Designing an antibody Fv against ThiS

The target was the thiamine biosynthesis protein ThiS from a Gammaproteobacteria bacterium: MQISVNGEEMEVSPGFTIGKLLNLLELTPERLAVEKNGMVISRKLLTKTTLEEGDKLEIVKAIGGG

The starting Fv, with heavy (HC) and light (LC) chains each numbered sequentially: VH: QVQLVQSGAEVKKPGASVKVSCKVSGYSITDLNIHWVRQAPGKGLEWMGGFHPKYKVKIYAQKFQGRVTMTEDTSTDTAYMELSSLRSEDTAVYYCATFPRRDYEYDYDLPWGRGTLVTVSS VL: QSALTQPPSASGSPGQSVTISCTGTSSDIGGYDFVSWYQQHPGKAPKLMIYENSKRISGVPDRFSGSKSGNTASLTVSGLQAEDEADYYCSSFVRFRGSYVFGTGTKVTVL

The two are predicted to dock like this:
Amino acid sequence: MQISVNGEEMEVSPGFTIGKLLNLLELTPERLAVEKNGMVISRKLLTKTTLEEGDKLEIVKAIGGG
Amino acid sequence: QVQLVQSGAEVKKPGASVKVSCKVSGYSITDLNIHWVRQAPGKGLEWMGGFHPKYKVKIYAQKFQGRVTMTEDTSTDTAYMELSSLRSEDTAVYYCATFPRRDYEYDYDLPWGRGTLVTVSS
Amino acid sequence: QSALTQPPSASGSPGQSVTISCTGTSSDIGGYDFVSWYQQHPGKAPKLMIYENSKRISGVPDRFSGSKSGNTASLTVSGLQAEDEADYYCSSFVRFRGSYVFGTGTKVTVL
Repeated sequence: MQISVNGEEMEVSPGFTIGKLLNLLELTPERLAVEKNGMVISRKLLTKTTLEEGDKLEIVKAIGGG
Repeated sequence: QVQLVQSGAEVKKPGASVKVSCKVSGYSITDLNIHWVRQAPGKGLEWMGGFHPKYKVKIYAQKFQGRVTMTEDTSTDTAYMELSSLRSEDTAVYYCATFPRRDYEYDYDLPWGRGTLVTVSS
Repeated sequence: QSALTQPPSASGSPGQSVTISCTGTSSDIGGYDFVSWYQQHPGKAPKLMIYENSKRISGVPDRFSGSKSGNTASLTVSGLQAEDEADYYCSSFVRFRGSYVFGTGTKVTVL
């Protein structure tokens, strides 16, 4: 299935999670903000949130404790 | 040693597609980190995409906006890159390349293919 | 993602040292220790010289050294020889995109 991450197109397996994506990118969730399709995903939900065909992710460095 | 043997030069019209092959010998393709890089005549290197070895994820450069498809055939140890909706600015040499892995020590070369010239005539 | 910035050219006499800069951002060079350097002679494919900022590929002489400080990586070629005349490209992982970016390239001339 196709997703995009900060404008880069990615092809991932069905059932892929944001948690796996962060692990792939070697990013720690404590210092990040993640938006899926314009909606912020809380840090507590990142490992549980599955991706769907066409999902657009924005991952940015969070200011402060986020 | 690892060798990457690419398909021959191609001439295409605008709007067509091209599929470049890259046969791996000396290793299984599943053990390599294969990426695709192009170079327009007289210009620099431009990353097009690659396979990330973890989770078998494919990553494509945003510039191509879904025009690139990369596949691998493990039975023939061959990687493919297909570029669609060709434009004159897609005229370039297209390389397949082995990229280094993180936290790995290399005591041997990580080769590139010799390149495949794709010419898009207007 | 913009290309990493390199000087377009550099030159030195045999036996001198040449240093090539490669400037990016905290998203690429500054964000992870994964800068590579490639040498390309005319009509040839690029050859990986340096990976992970400073590690030399087997067979690369120790007169080639890589380093990084902040958002700038550097390749130093000491004891310059005629065969070092080539184009040199840096590359970096772009951490928040999972992608790679190359530098603009530097033509090294041996005088």

All structures and binding outcomes here were computed, and none was tested by experiment.

In the first round, the LC R95M form was predicted to perform worse than the starting template. LC Arg95 had hydrogen-bonded to the backbone of target Glu26 and rested against target Leu27. Methionine cannot donate that bond, a plausible reason for the drop, though the variant could not be placed reliably.

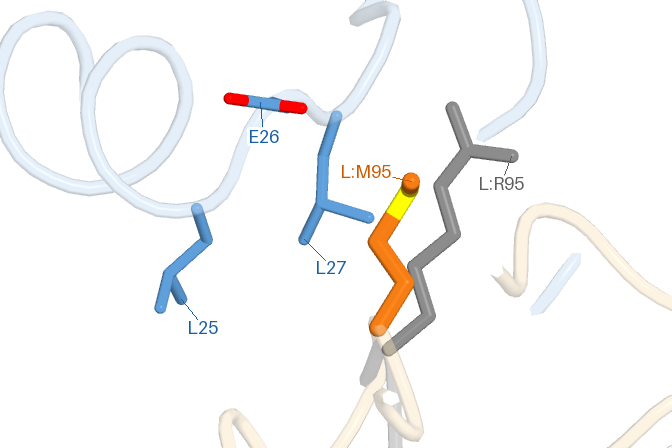
LC R95M beside target Leu25, Glu26 and Leu27, with the old side chain gray, the new one orange and the target blue. Each close-up shows one of several predicted models, with close polar atoms joined by dashes; the description keeps to bonds found in a majority of the models.

HC R102I + LC G98I was expected to lower affinity. HC Arg102 had formed a salt bridge with target Glu26, while LC Gly98 only grazed target Leu25. Lost charge or added bulk could have been responsible, but no dependable pose emerged to show which.

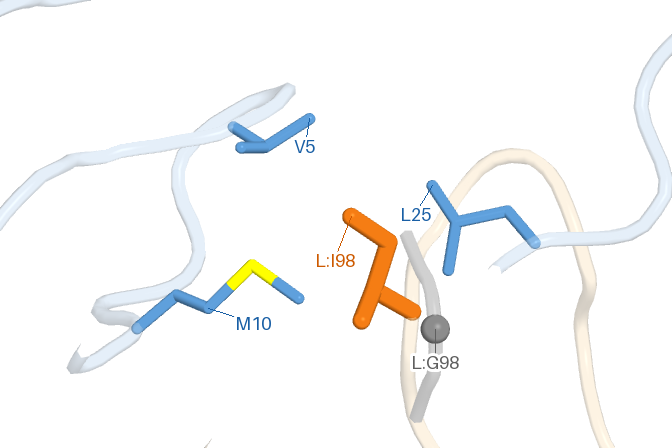
LC G98I with target Val5, Met10 and Leu25.

HC I59R + HC R102Y likely made a looser binder. It put a charge where HC Ile59 had lain against the hydrophobic target Met10, and again removed the salt bridge to target Glu26. Either could have hurt, and the binding mode was uncertain.

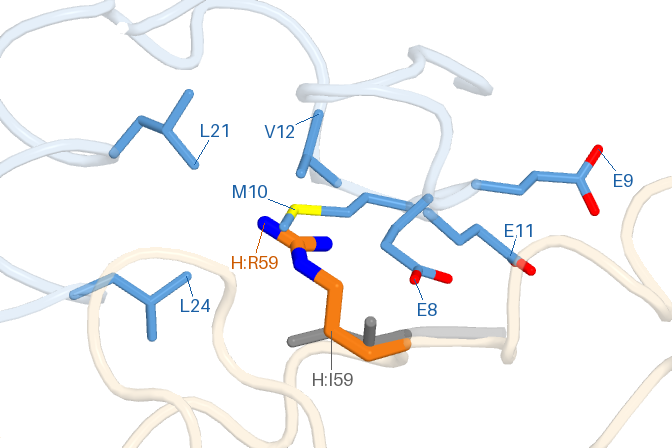
HC I59R laid onto the template's pose, near target Glu8 through Val12, Leu21 and Leu24.

Under HC V57A + LC G31D, predicted affinity went up, and the pair entered the template. HC Val57 had touched target Met10, Val12, Phe16 and Leu24, of which alanine kept only Leu24. LC position 31, previously without a lasting contact, gained a salt bridge to target Lys61. That pairing may have outweighed the lost packing, but the changes were never tested separately.

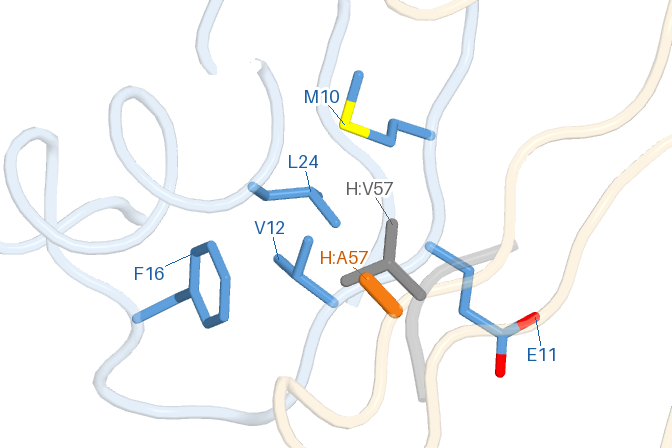
HC V57A with target Met10, Glu11, Val12, Phe16 and Leu24.

Next came HC R102P, which hurt predicted binding. In the new template, HC Arg102 hydrogen-bonded to target Glu26 through both its backbone and its side chain. Proline still touched the glutamate, but it has neither a backbone NH nor a side-chain donor, which probably explained the loss.

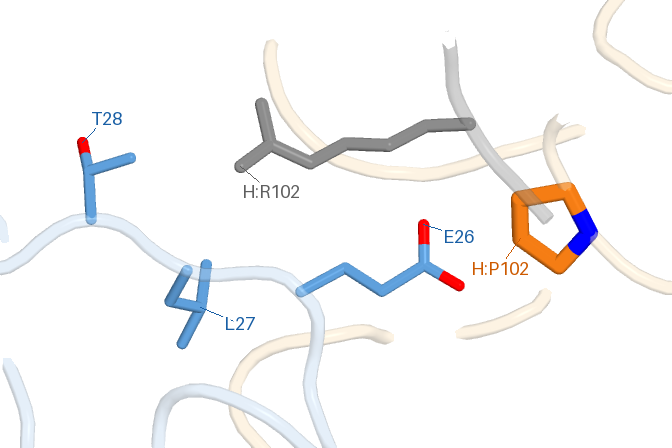
HC R102P with target Glu26, Leu27 and Thr28.

With HC Y55I, the modelled interaction was undermined. HC Tyr55 had covered target Phe16, Asn23 and Leu24, whereas isoleucine no longer reached Asn23. Nearby, HC Lys58 lost its salt bridge to target Glu11. A branched side chain seemed a poor substitute for a broad ring.

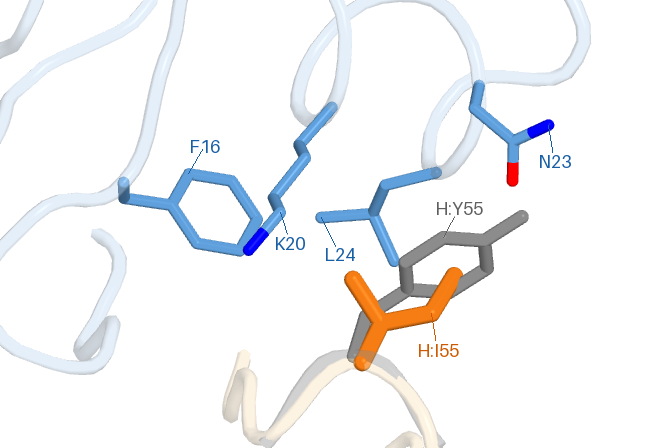
HC Y55I with target Phe16, Lys20, Asn23 and Leu24.

The HC Y55N + LC F93N form performed worse than the template in the predictions. Like isoleucine, HC Asn55 missed target Asn23, and the same salt bridge disappeared. LC Asn93 gave up the contacts that phenylalanine had made with target Leu25 and Glu26. Both replacements were probably too short.

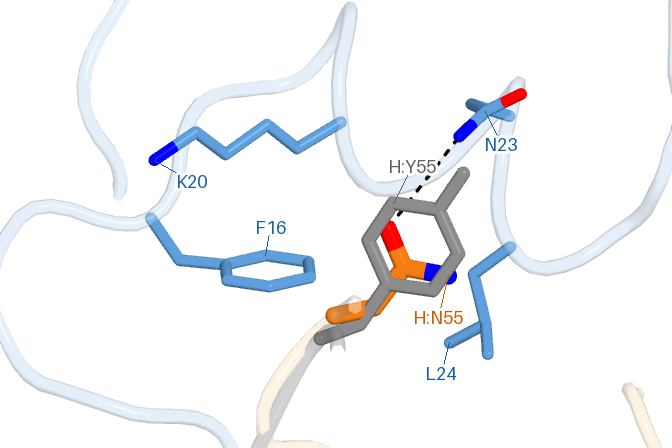
HC Y55N with target Phe16, Lys20, Asn23 and Leu24.

HC R101P + LC Y32F + LC G98P was expected to reduce affinity. HC Arg101's salt bridge to target Glu26 vanished. LC Phe32 kept tyrosine's contact with target Lys61 but not with target Leu32, and LC Asp31 lost its salt bridge. LC Pro98 gained packing against target Val5, Met10 and Leu25, apparently too little to compensate.

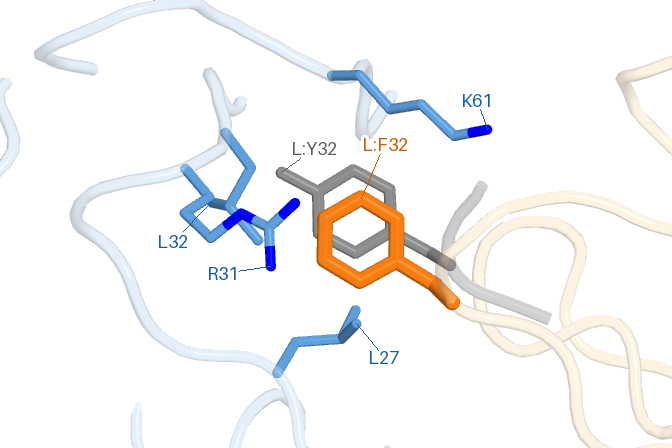
LC Y32F with target Leu27, Arg31, Leu32 and Lys61.

LC D31Q + LC Y32S + LC R95W likely made a far looser binder. It removed the charge facing target Lys61, the ring lying against target Leu32 and Lys61, and the arginine bonded to the backbone of target Glu26. The model could not settle on a pose, so the blame could not be divided.

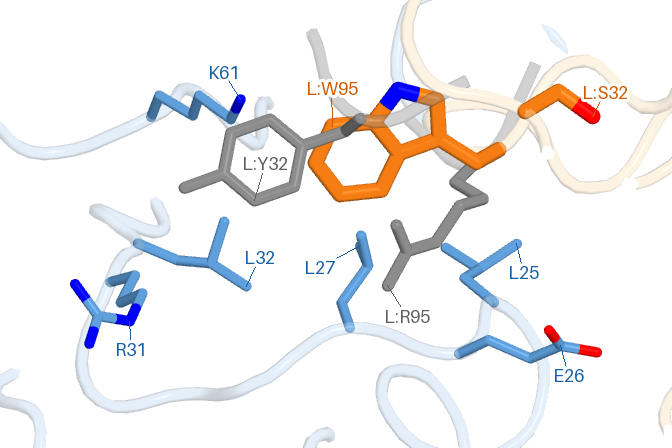
LC R95W and LC Y32S with target Leu25, Glu26, Leu27, Arg31, Leu32 and Lys61.

Under HC K54P + HC R101S + LC F96Y, computed affinity held about steady, and the template stayed as it was. HC Pro54 brushed target Asn23 and Leu24, where lysine had made no stable contact. LC Tyr96 lost target Leu32 but kept phenylalanine's packing on target Leu27, Ile59, Val60 and Lys61. HC Ser101 gave up the salt bridge to target Glu26, so that bridge was either dispensable here or offset by other gains.

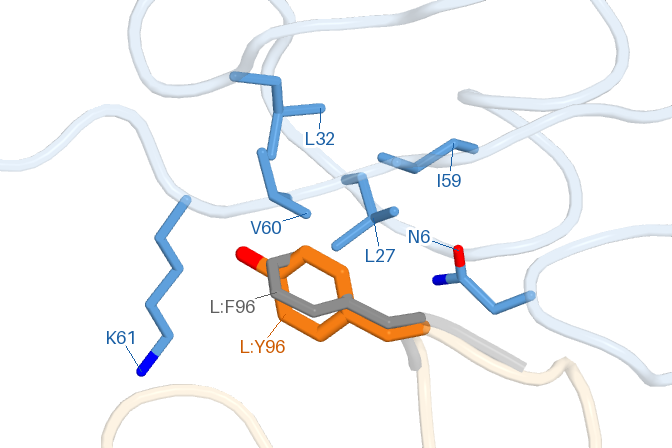
LC F96Y with target Asn6, Leu27, Leu32, Ile59, Val60 and Lys61.

Then came LC F93R, which helped predicted binding and was carried forward. Phenylalanine had simply leaned on target Leu25 and Glu26. Arginine kept the Glu26 contact, added a salt bridge to it and hydrogen-bonded to the Leu25 backbone. A long, positive donor appeared to suit this acidic spot better than either a ring or the short asparagine tried earlier.

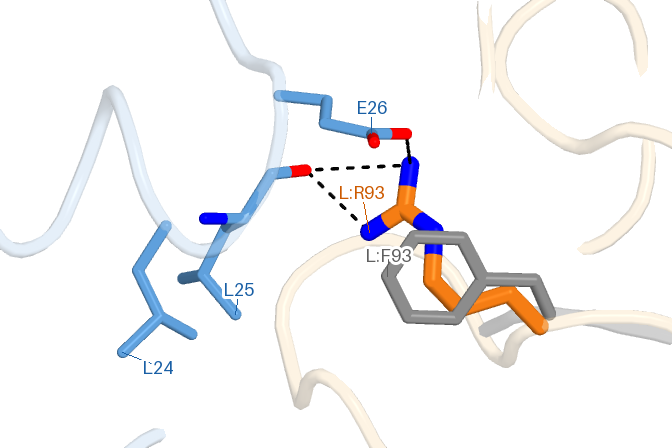
LC F93R with target Leu24, Leu25 and Glu26.

With HC H52Y + HC Y106A + HC L110V, the modelled interaction was greatly reinforced, and this became the template. HC Tyr52 sat against target Leu24, as histidine had, and the other two positions had no persistent target contact before or after. HC Arg101 gained a hydrogen bond to the Leu24 backbone, while HC Arg102 traded a salt bridge with target Glu26 for a backbone hydrogen bond. The HC CDR3 loop may have settled differently, but the contacts did not explain so large a gain.

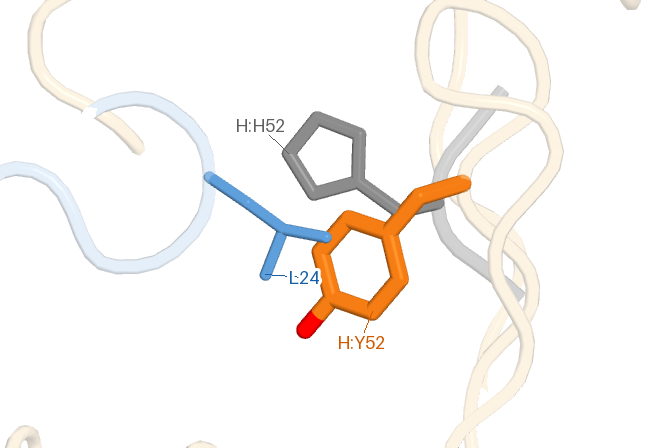
HC H52Y with target Leu24.

The HC R101K + LC F96N form was predicted to perform far worse than the template. Despite keeping the charge, HC Lys101 hardly reached target Glu26 and lost the bond to the target Leu24 backbone. LC Asn96 made a backbone hydrogen bond to target Asn6, but of the patch phenylalanine had covered it retained only target Ile59. Both losses may have mattered.

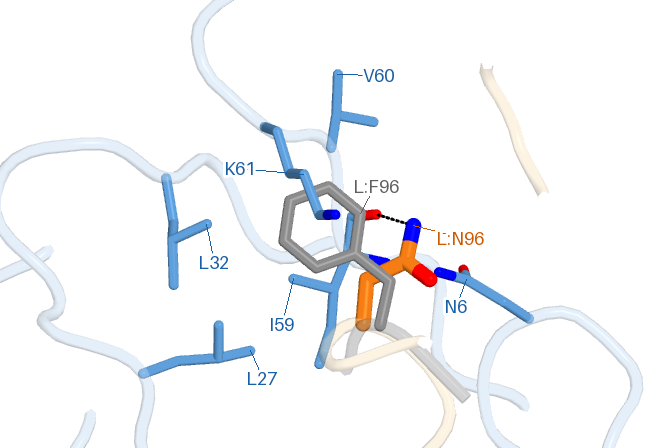
LC F96N with target Asn6, Leu27, Leu32, Ile59, Val60 and Lys61.

HC Y55F was expected to leave affinity essentially intact, and it was not adopted. Phenylalanine kept the contacts with target Phe16, Asn23 and Leu24 and also touched target Lys20. Alongside the isoleucine and asparagine results, this suggested that the ring mattered and the hydroxyl did not.

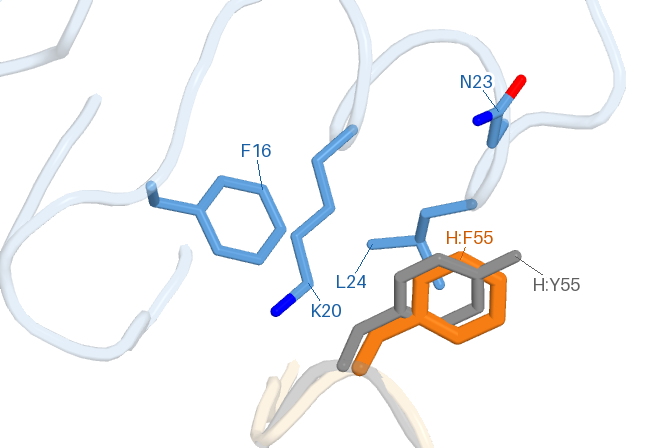
HC Y55F with target Phe16, Lys20, Asn23 and Leu24.

HC Y55F + HC R102N + LC F96V likely made a far looser binder. HC Y55F had been neutral alone, which pointed to the other two changes. HC Asn102 still hydrogen-bonded to target Glu26, although neighboring HC Arg101 lost some of its contacts. LC Val96, like asparagine, packed only against target Ile59, suggesting that a small hydrophobic side chain could not replace the ring.

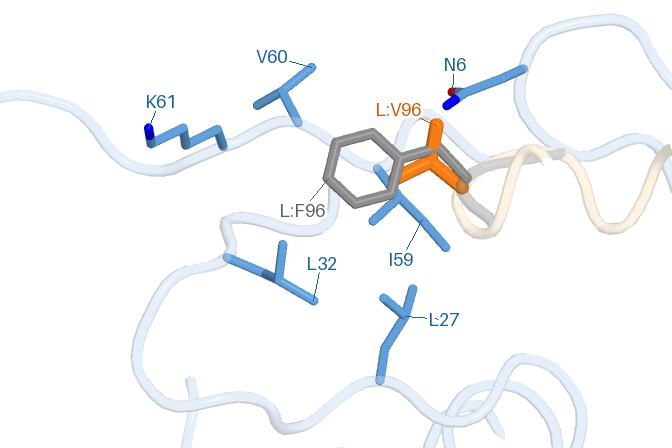
LC F96V with target Asn6, Leu27, Leu32, Ile59, Val60 and Lys61.

The best design was therefore the template from round 12, carrying HC H52Y + HC V57A + HC Y106A + HC L110V + LC G31D + LC F93R. It had a confidently modelled interface and was predicted to bind far better than the start.

Its sequence was: VH: QVQLVQSGAEVKKPGASVKVSCKVSGYSITDLNIHWVRQAPGKGLEWMGGFYPKYKAKIYAQKFQGRVTMTEDTSTDTAYMELSSLRSEDTAVYYCATFPRRDYEADYDVPWGRGTLVTVSS VL: QSALTQPPSASGSPGQSVTISCTGTSSDIGDYDFVSWYQQHPGKAPKLMIYENSKRISGVPDRFSGSKSGNTASLTVSGLQAEDEADYYCSSRVRFRGSYVFGTGTKVTVL

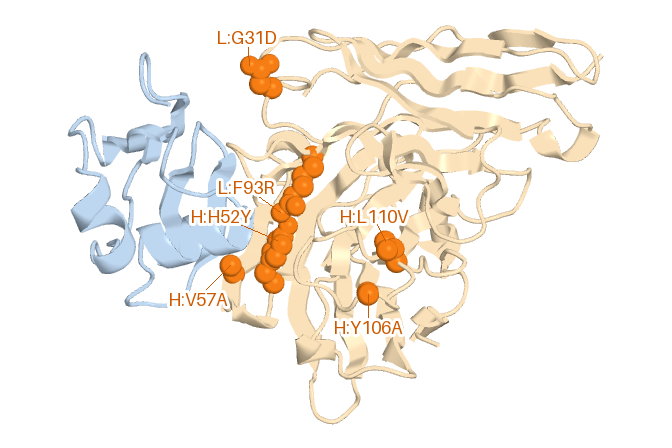
The final complex, with the target pale blue, the binder pale orange and side chains that differ from the start as orange spheres.

Overall, the predictions favored arginines around target Glu26 and the neighboring backbone, at LC 93, LC 95, HC 101 and HC 102, although HC 101 was once replaced without a net cost. They favored an aromatic ring at LC 96 for the patch around target Leu27 and Ile59, and another at HC 55 for target Phe16, Asn23 and Leu24. The best design also placed HC Tyr52 on target Leu24, and LC Asp31 and LC Tyr32 at target Lys61, though none of these was tested alone. Its remaining anchors included HC Lys58 at target Glu11, HC Ile59 on target Met10 and LC Arg97 at target Glu8. The predictions argued against small side chains at HC 55 or LC 96, proline at HC 102, and losing the hydrogen-bond donor at LC 95.